Client: The target is [Ribosomal protein bS18]-alanine N-acetyltransferase from Endomicrobiia: MKLADFSRKYLNDIIEIEKLSFERPWTQDMFIASASNKKVNFKVALENGAVAGYCLYWIIAGETEILNIAVCPLRRRRSYAKAMLADVITKSQKENSKAVFLDVRSDNEAAKKLYFSAGFEQIGVRKKYYKNKDALLLRKNLQ

The starting antibody Fv is: VH: QVQLVQSGAEVKKPGASVKVSCKASGYRFGGSFIHWVRQAPGQGLEWMGYIFLVGGLAKYNEKFRGKATMTSDTSASTAYMELSSLRSDDTAVYYCARSTRDMPAFEYWGQGTTVTVSS VL: DIVMTQSPSTLSASVGDRVTITCKASQDISDELAWYQQKPGKAPKLLISDADVLQSGVPSRFSGSGSGTEFTLTISSLQPDDFATYFCQQTYDDTWTFGQGTKLEIK

Predicted complex (target, then binder):
């Protein structure tokens, strides 16, 4: 398993994962535009050259925000999400970010377990955000 | 707590332009779509377009293509809408509103900016 | 564009009444419909998303139903604070079309 920077050769596979993962997927143009933003870190998880997942994040005013993260449903292993998350944390520490922020569905027990084991803590909840499911607001403090 | 705060009321002459700002606070800005909605006096709500903040990609209602320009400044957590070649029928309240991928409805709204175009 | 048509345009009612507002879409939009309340001089407020999901802080007397092309907003026992204009909106495609609005007035 390898983390690579985004390249247009991965785009079609990223779009397919996005469509399988989200009810309102980002469009191709949104991914391309995001990749052109120099503040965006766009990483791709590869297994034997095949796209297993992707993560977009940025560090603004000393805070890191995970903008989009997904693992291919057919390859959904904790190791891909864990590797992408470790990259976010390492980059954030190197750039002196104070914290990493993300949202997760309250019913996503696997993702919650991963984030809590990585030192994220719940800092809030948005009731009934995901079609009658709550969104948990999570923060990992880096200071 | 999430808030969208818009710039103040504007009075303009026909042919001028105006730029309305929408500053987000109380949450992280980048995962959002900022929409612009027009409401002419005594009329309903009319969707004008949005800007996808991460990529700076704007999408317009075709009625407003060429009239409205939507931009953002992520370091200032601010979205902008510029209206060009103003006419008296551009007199309206202009709202910004936020959606996300997982909540496409407009959960948060700015207070509105009144733009008056008079000769 | 998907056309959203509300009925009635104006509704007069008394405190305690049950009121119903209907929204029709020009095509199937599944459950992708939102309802908003707007009071004079104020921004709209989201009441209901996805046809029937009541938003946090919205009183339980509000409810939504419907799917496909026909949707209903119901207020089970009208309160003084409920006199306002109500809008539906499709959230199905990239045009985010609003209905024309229903003004709910005190009788």
């Amino acid at each position: 398993m390898k983390l690579a920077d985004f390249s247009r050769k991965y785009l079609n596979d990223i779009i397919e994962i996005e469509k399988l993962s989200f009810e309102r997927p980002w469009t191709q143009d949104m991914f391309i535009a995001s990749a052109s933003n120099k503040k965006v870190n766009f990483k791709v998880a590869l297994e034997n050259g095949a796209v297993a997942g992707y993560c977009l994040y940025w560090i603004i005013a000393g805070e890191t925000e995970i903008l989009n993260i997904a693992v291919c449903p057919l390859r959904r292993r904790r190791s891909y999400a864990k590797a992408m998350l470790a990259d976010v944390i390492t980059k954030s520490q190197k750039e002196n970010s104070k914290a990493v922020f993300l949202d997760v569905r309250s019913d996503n027990e696997a993702a919650k377990k991963l984030y809590f084991s990585a030192g994220f803590e719940q800092i809030g909840v948005r009731k009934k955000y995901y079609k009658n499911k709550d969104a948990l607001l999570l923060r990992k403090n880096l200071q | 707590q999430v808030q969208l705060v818009q710039s103040g009321a504007e009075v303009k002459k026909p042919g001028a332009s105006v730029k309305v700002s929408c500053k987000a606070s109380g949450y992280r800005f980048g995962g959002s779509f900022i929409h612009w909605v027009r409401q002419a006096p005594g009329q309903g709500l009319e969707w004008m377009g949005y800007i996808f903040l991460v990529g700076g990609l704007a999408k317009y209602n075709e009625k407003f293509r060429g009239k409205a320009t939507m931009t953002s400044d992520t370091s200032a957590s601010t979205a902008y809408m510029e209206l060009s070649s103003l006419r008296s029928d551009d007199t309206a309240v202009y709202y910004c509103a936020r959606s996300t991928r997982d909540m496409p409805a407009f959960e948060y709204w700015g207070q509105g900016t009144t733009v008056t175009v008079s000769s | 564009d998907i056309v959203m048509t509300q009925s009635p345009s104006t509704l007069s009612a008394s405190v305690g009444d049950r009121v119903t507002i209907t929204c029709k879409a020009s095509q199937d939009i599944s459950d992708e419909l939102a309802w908003y309340q707007q009071k004079p001089g104020k921004a709209p407020k989201l009441l209901i998303s996805d046809a029937d999901v009541l938003q946090s802080g919205v009183p339980s007397r509000f409810s939504g139903s419907g799917s496909g092309t026909e949707f209903t907003l119901t207020i089970s026992s009208l309160q003084p604070d409920d006199f306002a204009t109500y809008f539906c909106q499709q959230t199905y495609d990239d045009t985010w079309t609003f209905g024309q609005g229903t003004k709910l007035e005190i009788k």

Consultant: Every structure and binding outcome discussed here is computed rather than measured.

Client: The first trial is HC Gly31→Asp/LC Leu54→Val, numbering the heavy (HC) and light (LC) chains sequentially. The glycine grazes target Glu65 and Leu67, and the leucine grazes target Lys128. Verdict on the pair?

Consultant: Neutral, by prediction, so the starting design remains the parent, our running best. Neither new residue holds a steady contact, and the faint ones they give up probably matter little.

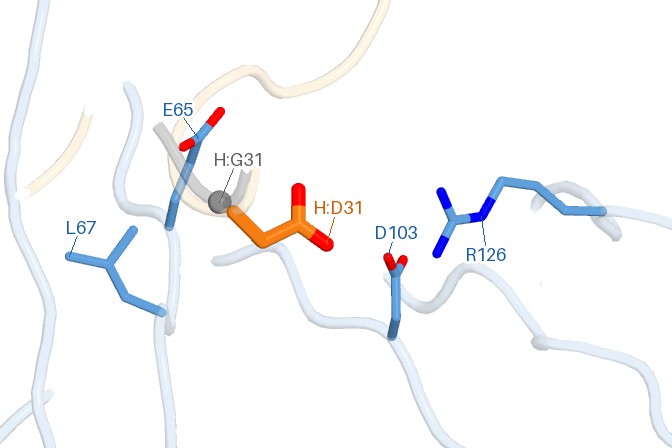
HC Gly31→Asp with target Glu65, Leu67, Asp103 and Arg126, showing the old residue in gray, the new in orange and the target in blue. In every panel, a dashed line is a polar contact in that particular model; the description keeps to bonds found in a majority of the models.

Client: HC Glu107 forms a salt bridge with target Arg126. What's the likely effect of HC Glu107→Val?

Consultant: Likely no real change, and the parent stays. Valine makes no lasting contact, and HC Arg28 stops resting against target Glu65. The bridge seems dispensable, perhaps because water can satisfy those charges about as well.

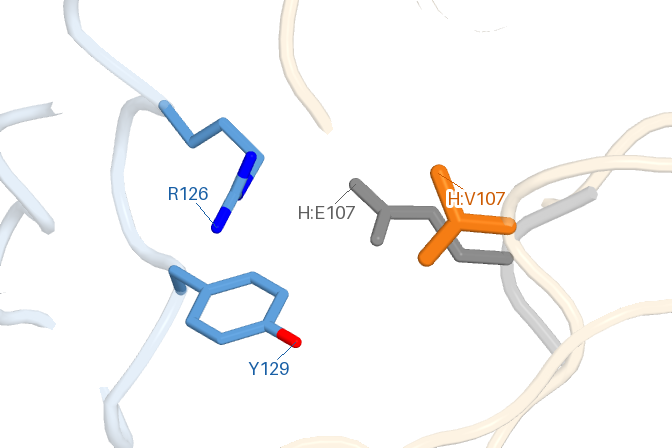
HC Glu107→Val with target Arg126 and Tyr129.

Client: HC Gly56, in CDR-H2, has no stable contact with the target. Is HC Gly56→Glu harmful or helpful to the complex?

Consultant: Helpful, the predictions say, and this becomes the parent. The glutamate only brushes target Asn37. Elsewhere, HC Leu57 gains packing with target Ala33 and HC Asp102 with target Tyr129, while HC Arg28 loses target Phe101. Replacing a flexible glycine may settle the loop, making the benefit indirect.

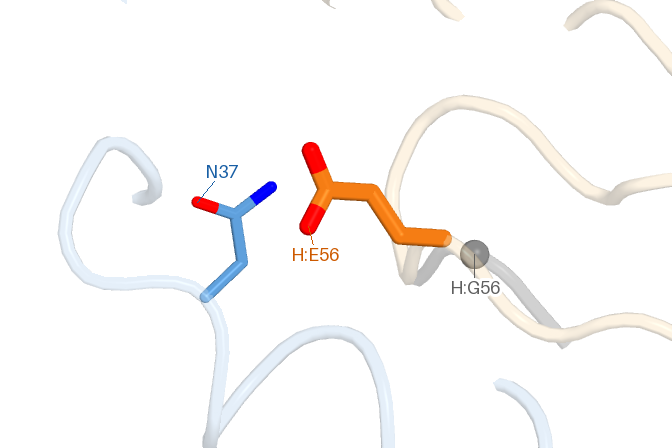
HC Gly56→Glu with target Asn37.

Client: HC Gly31 still skims target Glu65 and Leu67, while HC Phe52 lies against target Trp26 and Met30. Verdict on HC Gly31→Met/HC Phe52→Met?

Consultant: Detrimental in the predictions, so neither is kept. HC Met31 reaches both Trp26 and Met30 of the target, but HC Met52 retains only Met30. A flexible chain may be a poor substitute for an aromatic ring beside tryptophan, though this trial cannot separate the replacements.

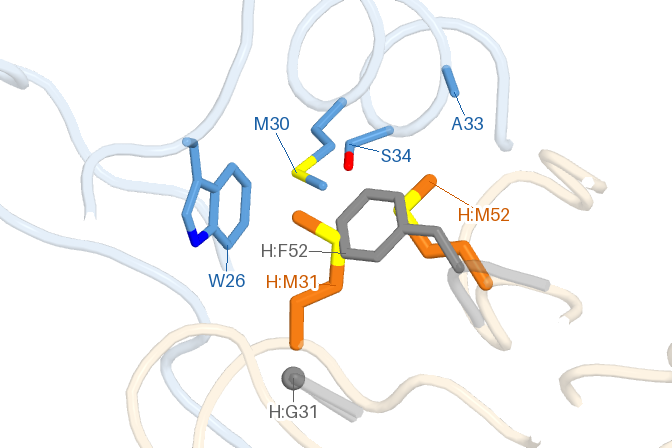
HC Gly31→Met/HC Phe52→Met with target Trp26, Met30, Ala33 and Ser34.

Client: HC Val54 touches target Trp58 and Leu67, and its backbone hydrogen-bonds to target Asn37. HC Pro104 rests on target Arg24. What's the likely effect of HC Val54→Trp/HC Pro104→Asn?

Consultant: Likely a large loss in binding, so the parent stands. Both new residues keep those contacts, and the tryptophan adds target Trp26, but HC Leu57 loses target Ala33. The bulky ring may displace CDR-H2, or losing proline may loosen CDR-H3. An added contact need not mean a better fit.

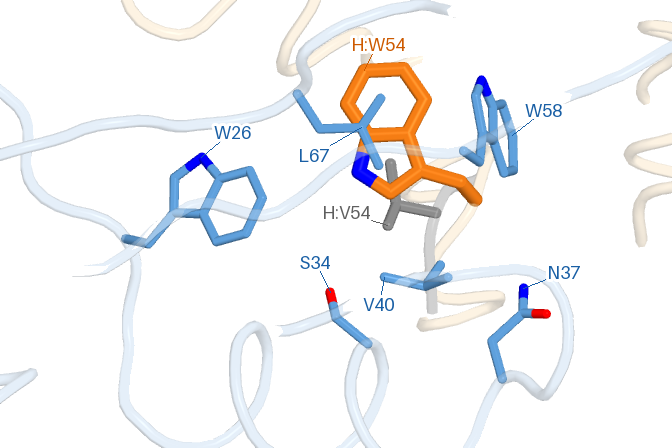
HC Val54→Trp with target Trp26, Asn37, Trp58 and Leu67.

Client: HC Tyr27, in CDR-H1, sits against target Phe101 and Leu137. Does HC Tyr27→His harm or help?

Consultant: Neither; it is predicted to be roughly neutral and is not carried forward. Histidine keeps only Phe101, while HC Arg28 picks up target Leu137 and LC Val53 picks up target Lys131. Those gains may offset the smaller ring's shorter reach.

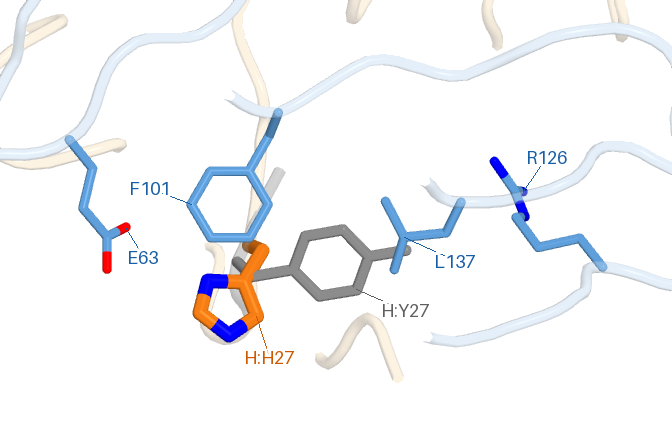
HC Tyr27→His with target Phe101 and Leu137.

Client: LC Val53 leans on target Lys128, and LC Asp93 has no regular partner on the target. Verdict on LC Val53→Asn/LC Asp93→Ser?

Consultant: Neutral as modelled, leaving the parent unchanged. The asparagine keeps the packing and hydrogen-bonds to the Lys128 backbone, while the serine stays unengaged. The new bond may only repay the cost of taking a polar group out of water.

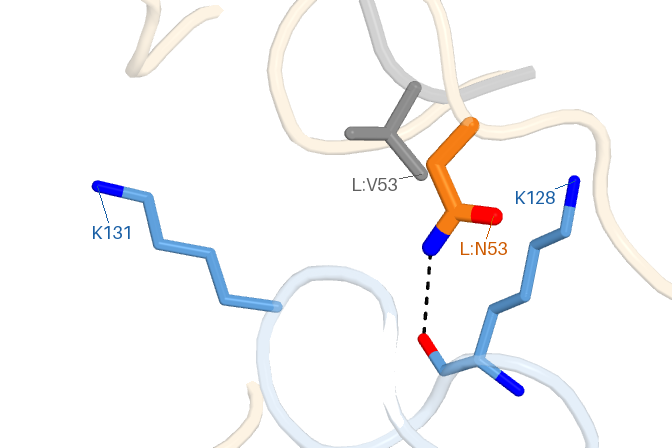
LC Val53→Asn with target Lys128 and Lys131.

Client: LC Leu54 only just reaches target Lys128. What's the likely effect of LC Leu54→Ser?

Consultant: Likely no real change, so leucine stays. Serine makes the same glancing contact, while HC Val54 gains target Trp26 and HC Thr74 gains target Ile60. With valine also tolerated earlier, this CDR-L2 side chain appears peripheral.

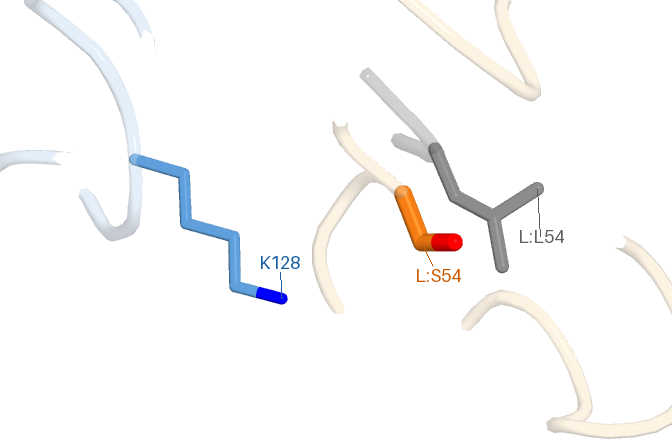
LC Leu54→Ser with target Lys128.

Client: HC Val54 has its backbone bond to target Asn37 and its packing with target Trp58 and Leu67, while LC Gln55 has no persistent contact. Is HC Val54→Ala/LC Gln55→Arg harmful or helpful?

Consultant: Helpful, by prediction, and both enter the parent. Alanine keeps the backbone bond but gives up the packing. Arginine hydrogen-bonds to the backbone of target Lys127 and Lys128, and HC Thr74 gains target Ile60. Arginine's length and hydrogen-bond donors suit backbone carbonyls, and alanine may ease crowding, but either could account for the gain.

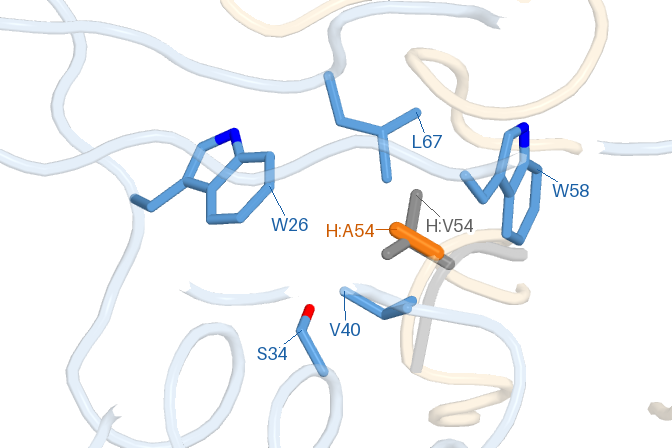
HC Val54→Ala with target Trp26, Trp58 and Leu67.

Client: HC Phe52 still presses against target Trp26 and Met30. Verdict on HC Phe52→Ser alone?

Consultant: Strongly detrimental in the predictions, so phenylalanine stays. Serine keeps Met30 but loses Trp26, and HC Leu57 comes away from target Ala33. This trial isolates the position, and suggests that a small polar group cannot cover the hydrophobic patch as the ring does.

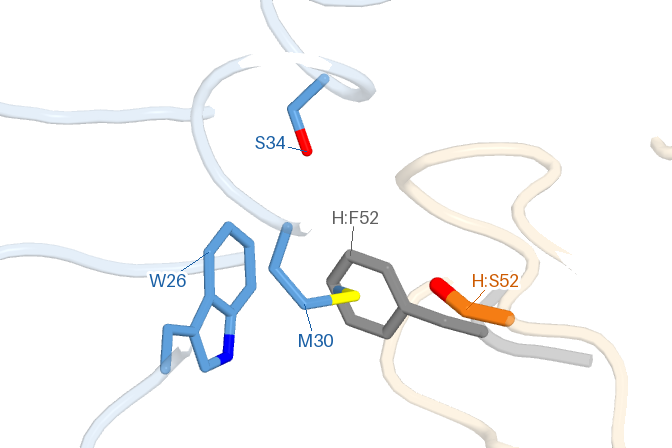
HC Phe52→Ser with target Trp26, Met30 and Ser34.

Client: Take that same phenylalanine on Trp26 and Met30, along with LC Arg55, bonded to the target backbone at Lys127 and Lys128. What's the likely effect of HC Phe52→Leu/LC Arg55→Trp?

Consultant: Likely a large loss in binding, and the parent is retained. Leucine holds only Met30. Tryptophan forfeits the backbone bonds and merely brushes target Arg126, and HC Thr74 loses target Ile60. Hydrophobicity alone may be insufficient at HC position 52, although the lost hydrogen bonds could share the blame.

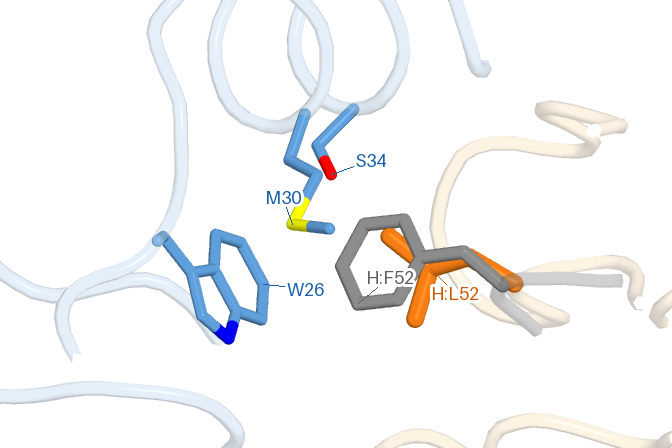
HC Phe52→Leu with target Trp26, Met30 and Ser34.

Client: In this parent, the HC Gly31 backbone hydrogen-bonds to target Glu65, LC Val53 lies along target Lys128 and Lys131, and LC Trp96 has no steady contact. Is HC Gly31→Ile/LC Val53→Ile/LC Trp96→Arg harmful or helpful?

Consultant: Helpful as computed, making this the new parent. HC Ile31 trades the backbone bond for packing with target Leu67, LC Ile53 keeps both lysines, and LC Arg96 finds no stable target partner. HC Tyr27 gains target Ile123, and HC Arg28 adds hydrogen bonds from its backbone to target Glu65 and to the backbone of target Ile66. HC Ser75 loses its bond to target Lys39. Better seating of CDR-H1 is a plausible reason, but no single replacement can take the credit.

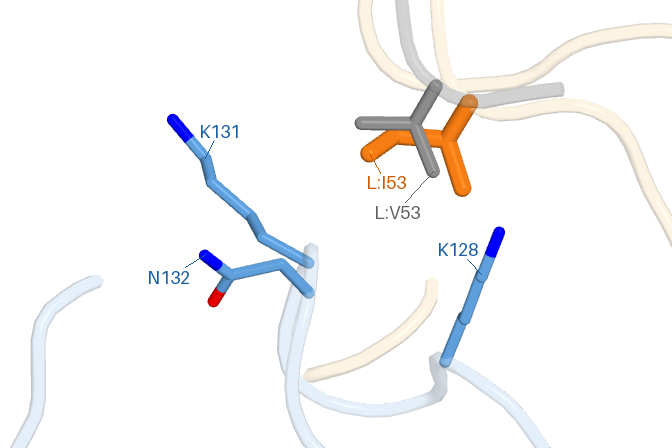
LC Val53→Ile with target Lys128, Lys131 and Asn132.

Client: HC Phe33 rests against target Met30. Verdict on HC Phe33→Pro?

Consultant: Predicted to be severely detrimental, so it is dropped. Proline loses Met30, HC Tyr27 loses target Ile123, and HC Arg28 loses both its bond to target Ile66 and its packing with target Leu102. Proline restricts the backbone and lacks an amide hydrogen, so it may distort CDR-H1 as well as removing an aromatic contact.

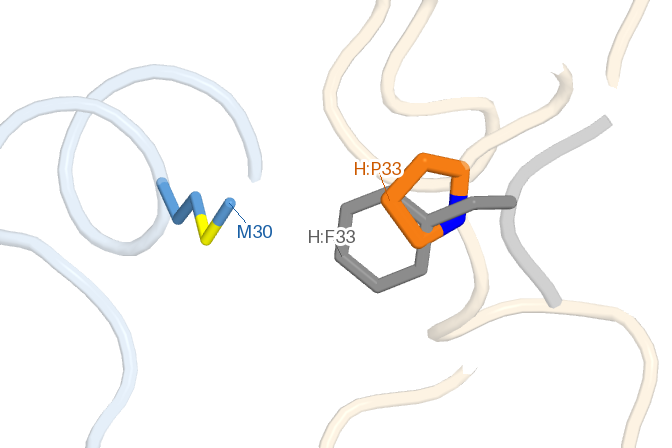
HC Phe33→Pro with target Met30.

Client: HC Leu53 lightly touches target Asn37 and Trp58. What's the likely effect of HC Leu53→Ile?

Consultant: Likely no real change, so the parent keeps leucine. Isoleucine sits more firmly on Trp58, but exchanging hydrophobic side chains of equal size apparently adds little.

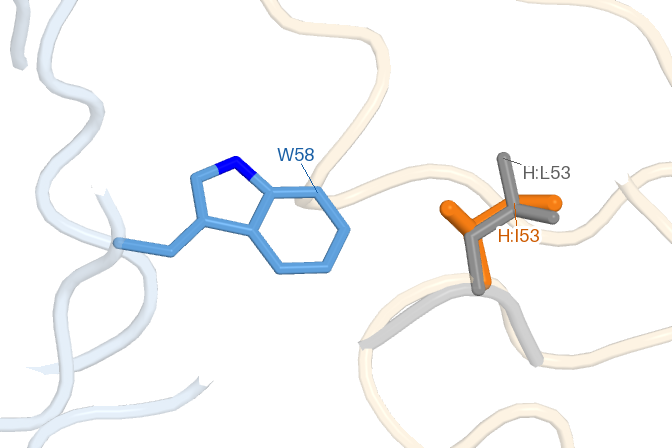
HC Leu53→Ile with target Trp58.

Client: So HC Leu53 still skims target Asn37 and Trp58, while LC Asp52 and LC Thr91 lack steady contacts. Does HC Leu53→Ile/LC Asp52→Thr/LC Thr91→Tyr harm or help?

Consultant: Neither; the prediction is roughly neutral, and the parent stands. Isoleucine again settles on Trp58, threonine stays unengaged, and tyrosine grazes target Arg24. HC Tyr27 loses target Phe101 and Ile123, and HC Arg28 loses its backbone bond to target Glu65. The contacts do not explain why those losses cost so little.

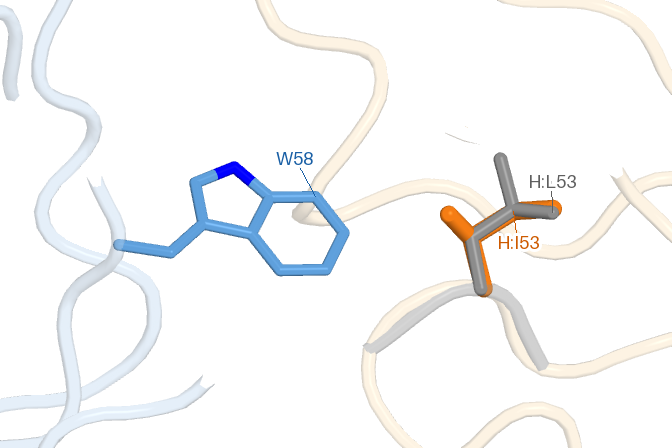
HC Leu53→Ile, one of this trial's replacements, with target Trp58.

Client: Which design comes out best overall?

Consultant: The one carrying HC Gly31→Ile/HC Val54→Ala/HC Gly56→Glu and LC Val53→Ile/LC Gln55→Arg/LC Trp96→Arg. It is predicted to bind far better than the start, with a confidently modelled interface: VH: QVQLVQSGAEVKKPGASVKVSCKASGYRFGISFIHWVRQAPGQGLEWMGYIFLAGELAKYNEKFRGKATMTSDTSASTAYMELSSLRSDDTAVYYCARSTRDMPAFEYWGQGTTVTVSS VL: DIVMTQSPSTLSASVGDRVTITCKASQDISDELAWYQQKPGKAPKLLISDADILRSGVPSRFSGSGSGTEFTLTISSLQPDDFATYFCQQTYDDTRTFGQGTKLEIK

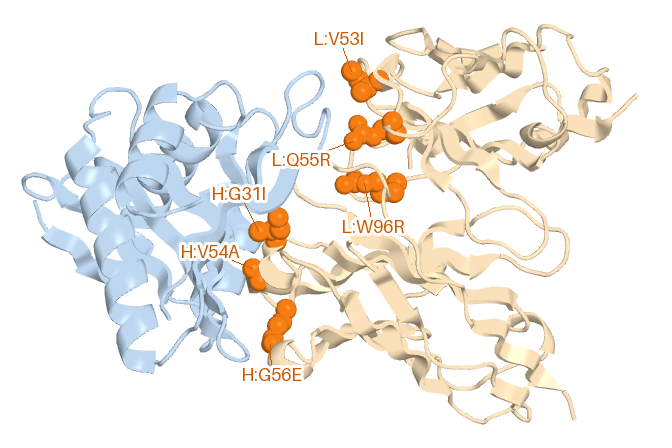
The whole final complex, with the target pale blue, the binder pale orange and side chains that differ from the start as orange spheres.

Client: What does this target want from a binder?

Consultant: The predictions favor aromatic rings on its hydrophobic patch, with HC Phe52 against target Trp26 and Met30, and HC Phe33 against Met30. In the favored CDR-H1, HC Tyr27 covers target Phe101, Ile123 and Leu137, HC Arg28 forms salt bridges with target Glu65 and Asp103, and the loop's backbone also bonds to Glu65.

Other modelled anchors are untested by replacement. HC Arg101 pairs with target Glu18 and lies against target Phe22, Arg24, Pro25 and Trp26, while HC Thr100, Asp102 and Met103 engage target Tyr129. Acidic LC Asp31 meets target Lys131, and LC Glu32 and Asp50 meet target Arg24.

The predictions also favor glutamate over glycine at HC 56. As parts of combinations, they favor isoleucine at HC 31 beside target Leu67, a small residue at HC 54, and arginine at LC 55 reaching the target backbone. LC Ile53 and Arg96 accompany a gain without adding contacts of their own. HC 27, 53 and 107 and LC 53 and 54 tolerate the changes tried.

Above all, the predictions argue against giving up the ring at HC 52 or putting proline at HC 33. They also disfavor tryptophan at HC 54 or LC 55 and asparagine at HC 104, though each of those appears only alongside another replacement.